Substitutions in an antibody Fv against ribonuclease P protein

The target was the ribonuclease P protein component from Bacillales.

Target sequence (residues cited without a prefix): MKKKNRIKKNEDFQQVFKKGKSIANRQFVIYTLHRAEEKEFRLGLSVSKKIGNAVTRNRVKRLVKQIFLEEKDFLSTGKDYIVIARKPAAELNYEEVRNSLFHLFKKARLLTKKKNGEK

Starting Fv (heavy chain H: and light chain L:, each numbered sequentially): VH: QVQLVQSGAEVKKPGASVKVSCKASGYTFTYYDYNWMRQAPGQGLEWMGWIEPVFGRTTYADKFQGRVTFTLDTSISTAYMELSRLRSDDTAVYYCARDNDDERHYPFVFAIWGQGTLVTVSS VL: DVVMTQSPLSLPVTLGQPASISCRSSQSLQEDGFFNLLHWYLQKPGQSPQLLIYLASKRASGVPDRFSGSGSGTDFTLKISRVEAEDVGVYYCMQDDEDPQTFGQGTKLEIK

The predicted pose of the binder on its target:
């Protein structure tokens, strides 16, 4: 995933947590914050040390990034997304992470019918 | 309009089972987790566990493991809790609750509760 | 299991006076420095519990601003700036950091 599509600064995380909206299931929380005039989304990840060791946390982060990359053409743009992994996410494989994230994408209406960039 | 309506009070003998229903209305049933709590007379709240709709996975508090089963029937928007091998100390009001993200500012809290179901276990 | 300890367990208060309820957890409820996974519920007589405060300090929809929550880590406080008759009931803190999710013992607030 390109650097321009990542949230890097702690203050940007804080703004999303303060002003954003959230949705959750047992495995993940997704915060979103609208960014006016932006054409792309940015992704931040938060995986607590309580989830597991570094190998487990990095695997969960990779799976979430992979799914956002795969779906970037259909995910709602002009937003900052923060995905927080909860403890049950530690034991999920790729398909299970994907299914759980799509449950949230549908619940929050974050999927577009058209590819991003088409008018 | 968003609500959870539970089944009526029940009286059971020790050793029996009880199945409490929790019918949802006013929202998409499969978007939320369902949690079960109980409250013995004059006592505090006790969490029993949850069931989630994505995979149908459950977690039960240790003291209920092996005696409790949570299920969902999505066709009628209803969650169920079944507790077996009842004892007199299982006498309580049983609550179902849905998490609250309708306001989209909560990561996960119990904001929508059913009215409660009194289960009395006496010989 | 995370043990939640409330104090006091009984809280008689004169109408119009402030009230304060303490909740302490056996481990930190702070998630990555961003959130405290501690919530407050009120159970009025004969009713189901209702959410008051979430994430330690945020008021649920429809909750009057005389209710406030504070604290972080292991120590949390619910305050009522002026107690009204409708505030009578049992107040519970609950942690959402680890399964099993656990409640404090409850604090019964009553008008003396």

None of these binders was made or assayed, so all structures and effects on binding are predictions.

Design 1. H:R104H + L:D32P was predicted to diminish binding greatly. In the starting Fv, the H:R104 backbone hydrogen-bonded to S22, while L:D32 bonded to S46 and lay against S48. The variant could not be placed reliably on the target. Proline may have distorted CDR-L1, but neither substitution was tried alone. The starting Fv remained the working design.

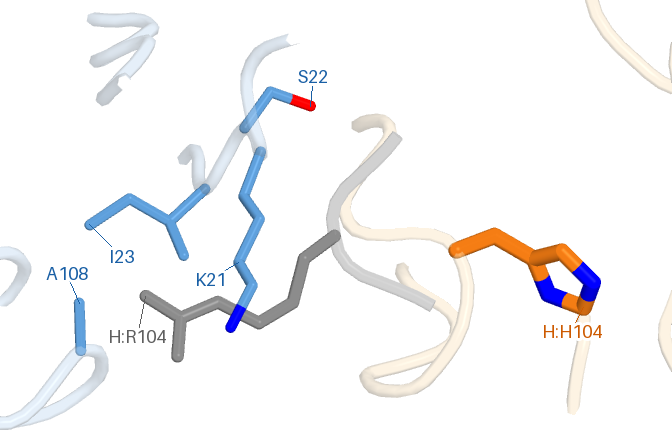
H:R104H near K21, S22 and I23, with the old side chain gray, the new one orange and target residues blue. The close-ups each come from a single predicted structure, whose polar contacts are dashed; the text follows the consensus of the predictions, so the two can differ.

Design 2. H:Y31F + L:Q30L + L:F34W gave a better predicted binder and became the working design. The larger L:W34 ring kept the contacts with Q14 and F17 and also reached N10 and F13. H:F31 met K107 as the tyrosine had, L:L30 gave up a marginal contact with K50, and the salt bridge from L:D96 to R86 was lost. Broader coverage of the target helix was a plausible source of the gain, though it was not isolated.

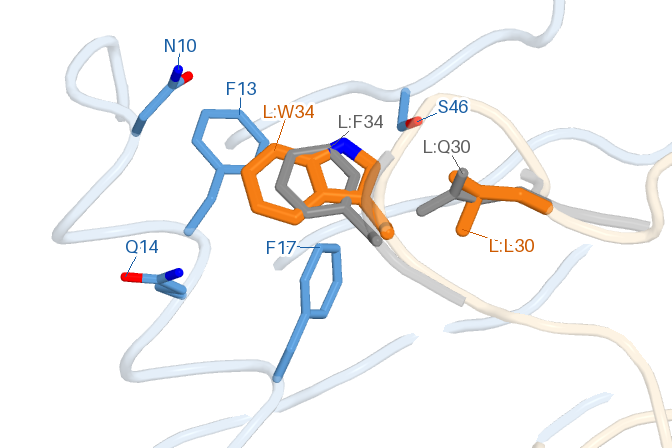
L:F34W and L:Q30L with N10, F13, Q14 and F17.

Design 3. H:Y106R was predicted to be neutral and was not kept. The tyrosine had rested against the target's Y31, whereas arginine brought a positive charge close to R86. That exchange looked unfavorable, so the contacts did not explain why it was tolerated.

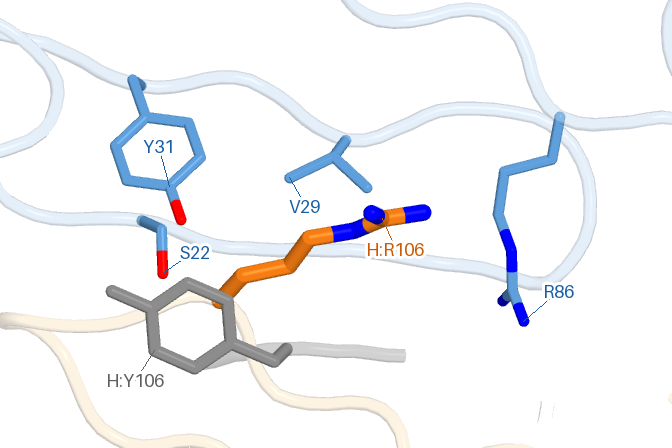
H:Y106R beside target residues V29, Y31 and R86.

Design 4. With H:F31P + H:F55M + H:R57K, the modelled interface deteriorated severely, and the set was dropped. H:F31 had contacted K107, H:F55 had covered Q27, L92, E96 and S100, and H:R57 had paired with E96. No dependable binding geometry emerged, leaving the proline, the lost ring and the shorter basic side chain all as possible causes.

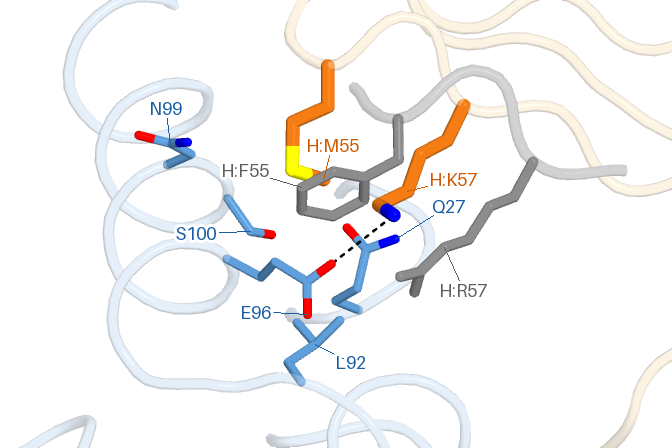
H:F55M and H:R57K with Q27, L92, E96 and S100.

Design 5. L:L37Q left predicted binding essentially unchanged and was not adopted. Neither leucine nor glutamine made consistent contact with the target, which probably explained why the added polarity mattered little.

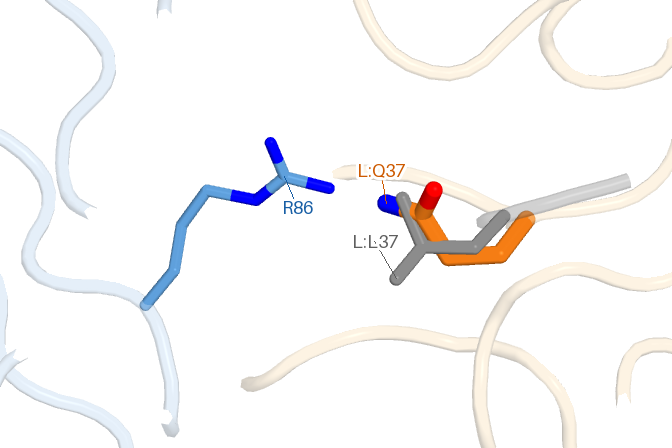
L:L37Q shown with R86.

Design 6. H:T30N + H:Y32R + H:R104P produced a far poorer predicted binder and was discarded. Previously, the H:T30 backbone bonded to H103, H:Y32 lay against K107, and H:R104 bonded to the backbone of K18 and G20. The new complex was too uncertain to interpret. Repulsion between arginine and K107, or a proline constraint on CDR-H3, could have contributed.

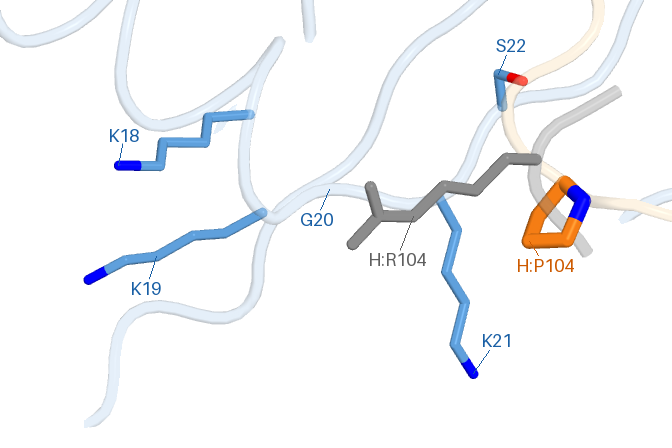
H:R104P alongside the target segment from K18 to S22.

Design 7. H:T30Q + H:F55A + L:F35W was predicted to be strongly deleterious and was not retained. Alanine removed the broadly contacting H:F55 ring, and tryptophan may have crowded the site where L:F35 met the target's F17, Y31 and I84. Without a reliable model of the complex, these effects could not be separated from the change beside H103.

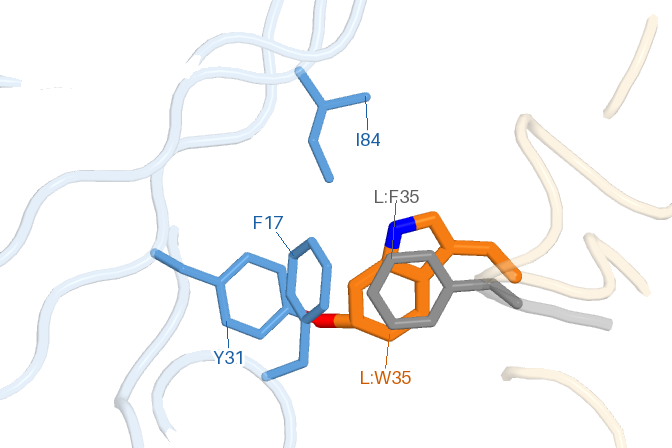
L:F35W with target residues F17, Y31 and I84.

Design 8. The modelled interface improved with H:H105S + H:F108G, and both substitutions entered the working design. H:H105 had made a backbone hydrogen bond to S22. Serine kept it, added backbone-to-backbone pairing with S22, touched I23 and bonded to the A24 backbone. H:G108 lost the phenylalanine's contact with R86, while H:Y106 settled against V29. Together, the changes may have let CDR-H3 lie more closely along the target strand.

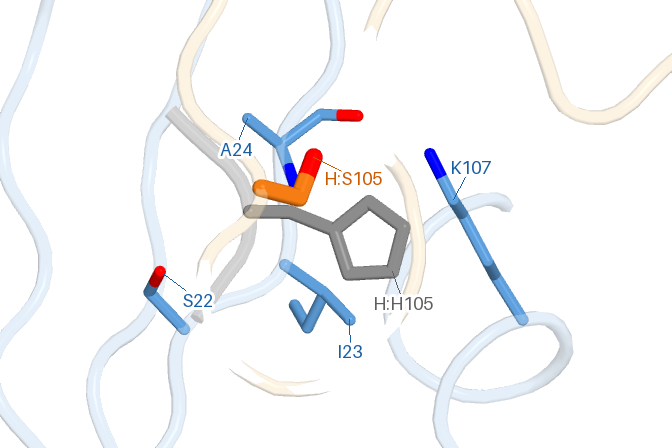
H:H105S next to S22, I23 and A24.

Design 9. L:E31Y was predicted to boost binding and was carried forward. Glutamate had only grazed S48 and I84 in the working design. Tyrosine packed against both and hydrogen-bonded to the backbone of S46, S48 and A85, suggesting that the site suited a ring with a polar tip. Elsewhere, H:F55 reached N99, H:D102 met I23, and H:R104 paired with the S22 backbone.

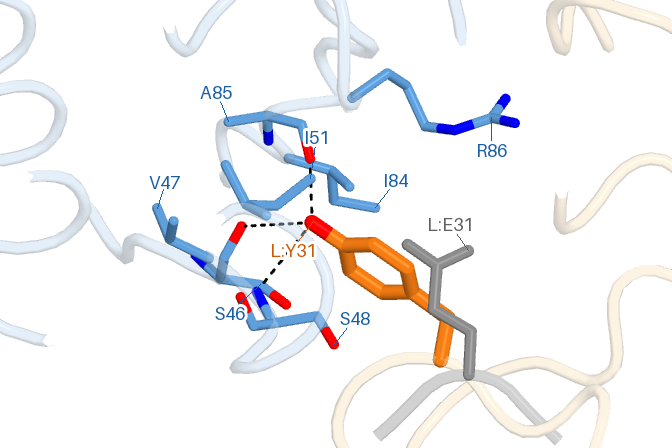
L:E31Y among S46, S48, I84 and A85.

Design 10. H:G108F + L:Y31D was predicted to diminish binding sharply, so the working design stood. The restored phenylalanine contacted N25, R26 and R86, but aspartate replaced the tyrosine's network with a hydrogen bond to S48. Losing that network seemed the likelier cause, although the two substitutions were not separated.

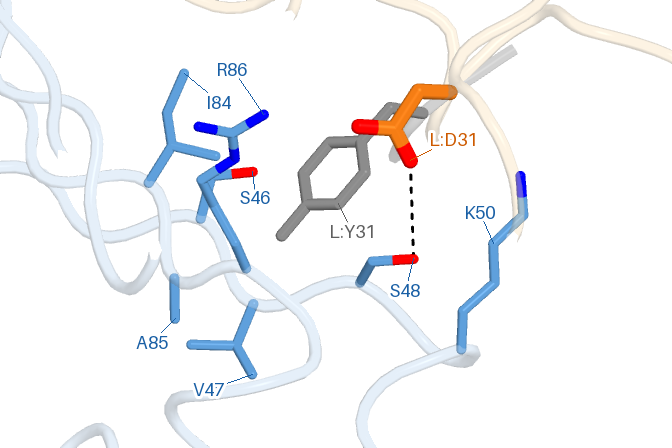
L:Y31D with S46, S48, I84 and A85.

Design 11. H:W50E + L:L55M made a poorer predicted binder and was set aside. Tryptophan had lain against R26 and P88. Glutamate formed a salt bridge with R26 but lost P88, and some CDR-H3 backbone pairing with S22 disappeared. Either residue at L:55 only brushed the target's Y31. Added charge pairing apparently did not make up for the aromatic surface.

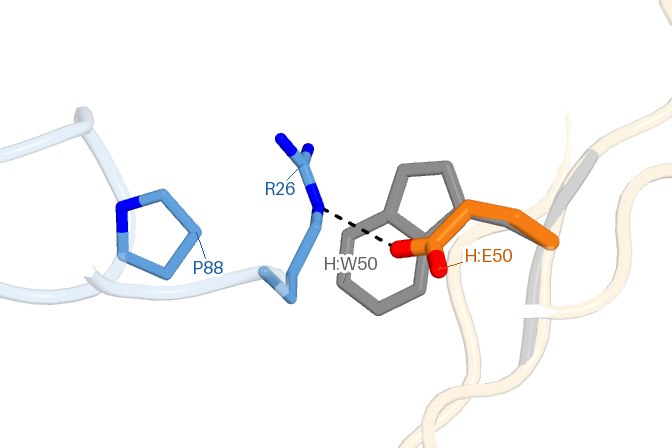
H:W50E beside R26 and P88.

Design 12. Under L:D32S + L:D97G, the modelled interface deteriorated greatly, and neither substitution was kept. L:D32 had hydrogen-bonded to S46 and the V47 backbone, whereas serine scarcely reached the target. Glycine removed the packing and salt bridge between L:D97 and K50. The loss of two neighboring polar anchors was a likely explanation.

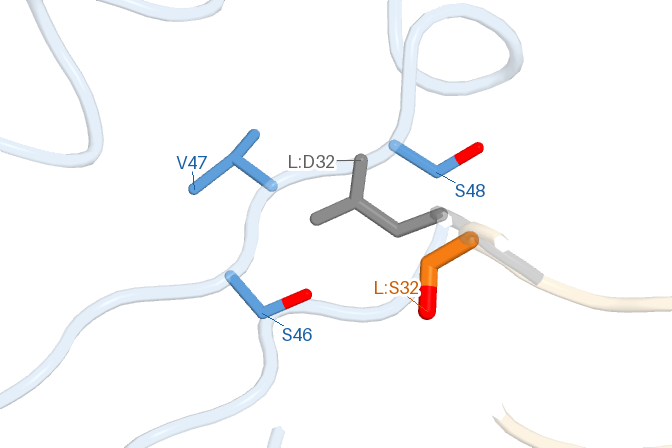
L:D32S near S46, V47 and S48.

Design 13. H:F31T + H:G108W was predicted to be neutral, leaving the working design unchanged. Threonine preserved both the packing and the backbone hydrogen bond to K107, so a ring seemed unnecessary there. H:W108 gained contacts with V29, I84 and R86, and H:D99 formed salt bridges with R26 and R86. These gains may have been offset when H:E103 and H:R104 lost their backbone pairing with S22.

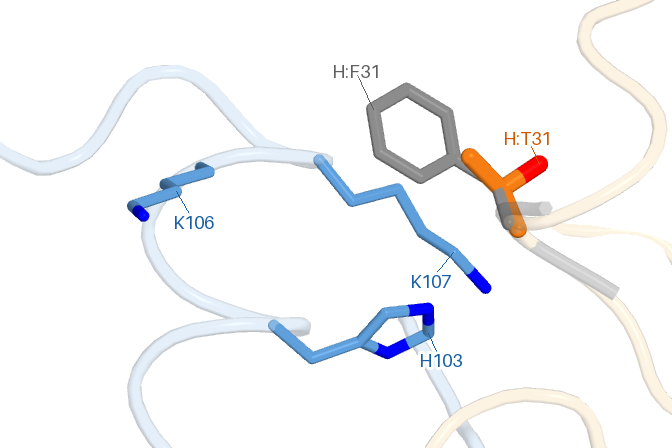
H:F31T with H103, K106 and K107.

Design 14. H:F31Y + H:E103P + L:Y31D yielded a much poorer predicted binder and was rejected. H:Y31 retained the K107 contacts. Proline, which lacks a backbone NH, lost the glutamate's pairing with S22 as well as its salt bridge to K21. L:D31 only skimmed S48 and K50. Either of the latter two substitutions could have driven the decline.

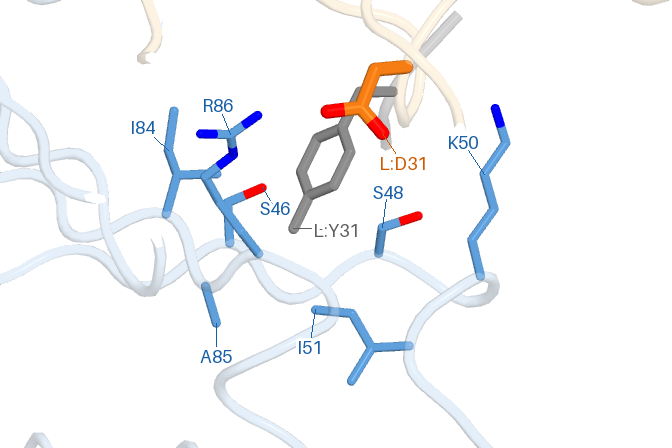
L:Y31D shown with S48, K50, I84 and A85.

Design 15. L:D97T was predicted to be deleterious and was not carried forward. Threonine could not form the aspartate's salt bridge and made only faint contact with K50. Several distant contacts also lapsed, but this single substitution suggested that negative charge beside K50 was useful.

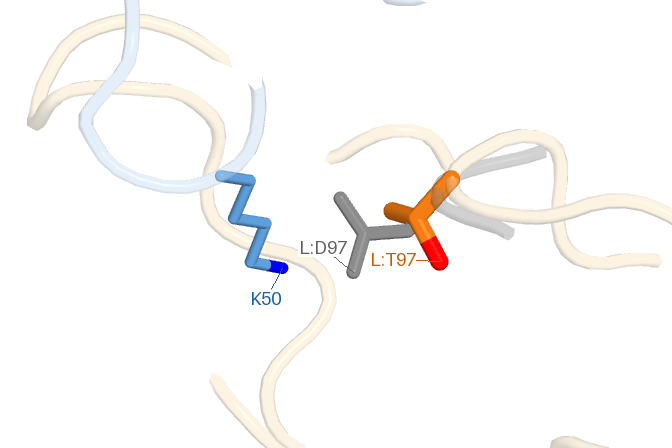
L:D97T beside K50.

Design 16. H:F55G + H:D102L + H:E103K was predicted to diminish binding severely and was dropped. Glycine abandoned the patch spanning Q27, L92, E96, N99 and S100, and leucine lost I23. Lysine reversed the charge that had paired with K21 and hardly reached S22. Packing against R26 and P88 also receded, so the damage could not be assigned to one substitution.

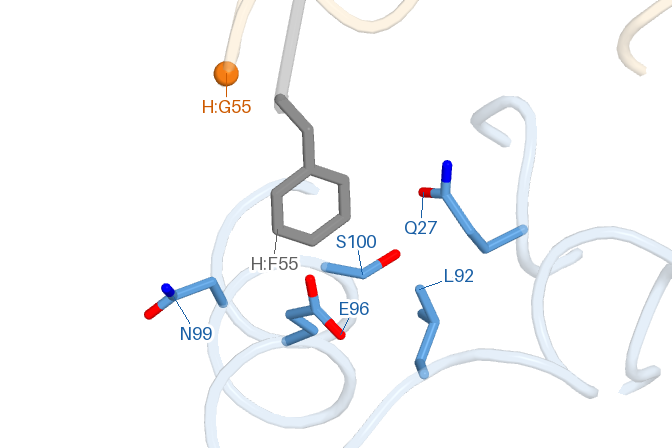
H:F55G with Q27, L92, E96, N99 and S100.

Design 9 was the best overall and a far better predicted binder than the starting Fv, with a confidently modelled interface. It carried H:Y31F + H:H105S + H:F108G + L:Q30L + L:E31Y + L:F34W.

Final sequence: VH: QVQLVQSGAEVKKPGASVKVSCKASGYTFTFYDYNWMRQAPGQGLEWMGWIEPVFGRTTYADKFQGRVTFTLDTSISTAYMELSRLRSDDTAVYYCARDNDDERSYPGVFAIWGQGTLVTVSS VL: DVVMTQSPLSLPVTLGQPASISCRSSQSLLYDGWFNLLHWYLQKPGQSPQLLIYLASKRASGVPDRFSGSGSGTDFTLKISRVEAEDVGVYYCMQDDEDPQTFGQGTKLEIK

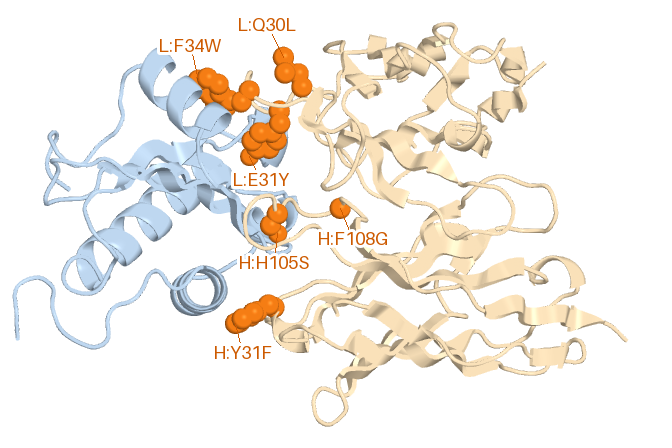
The final complex, with the target pale blue, the binder pale orange and side chains that differ from the start as orange spheres.

On the light chain, the predictions favored aromatic packing supported by acidic side chains. The clearest evidence, from single substitutions, was for tyrosine at L:31 against S46, S48, I84 and A85, and for aspartate at L:97 beside K50. Combined substitutions gave less direct support for tryptophan at L:34 over the N10 to F17 helix, phenylalanine at L:35 and aspartate at L:32.

On the heavy chain, they favored a CDR-H3 backbone paired with the S22 to A24 strand, with serine at H:105 and glutamate at H:103 facing K21. They also favored keeping aromatic rings at H:50, against R26 and P88, and at H:55, against Q27 and the helix around E96. None of these four positions was varied alone. H:31, H:106, H:108 and L:37 tolerated some change. The predictions argued against introducing prolines into contacting loops, shrinking the aromatic anchors or trading them for acids, and removing the carboxylates that met the target's lysines.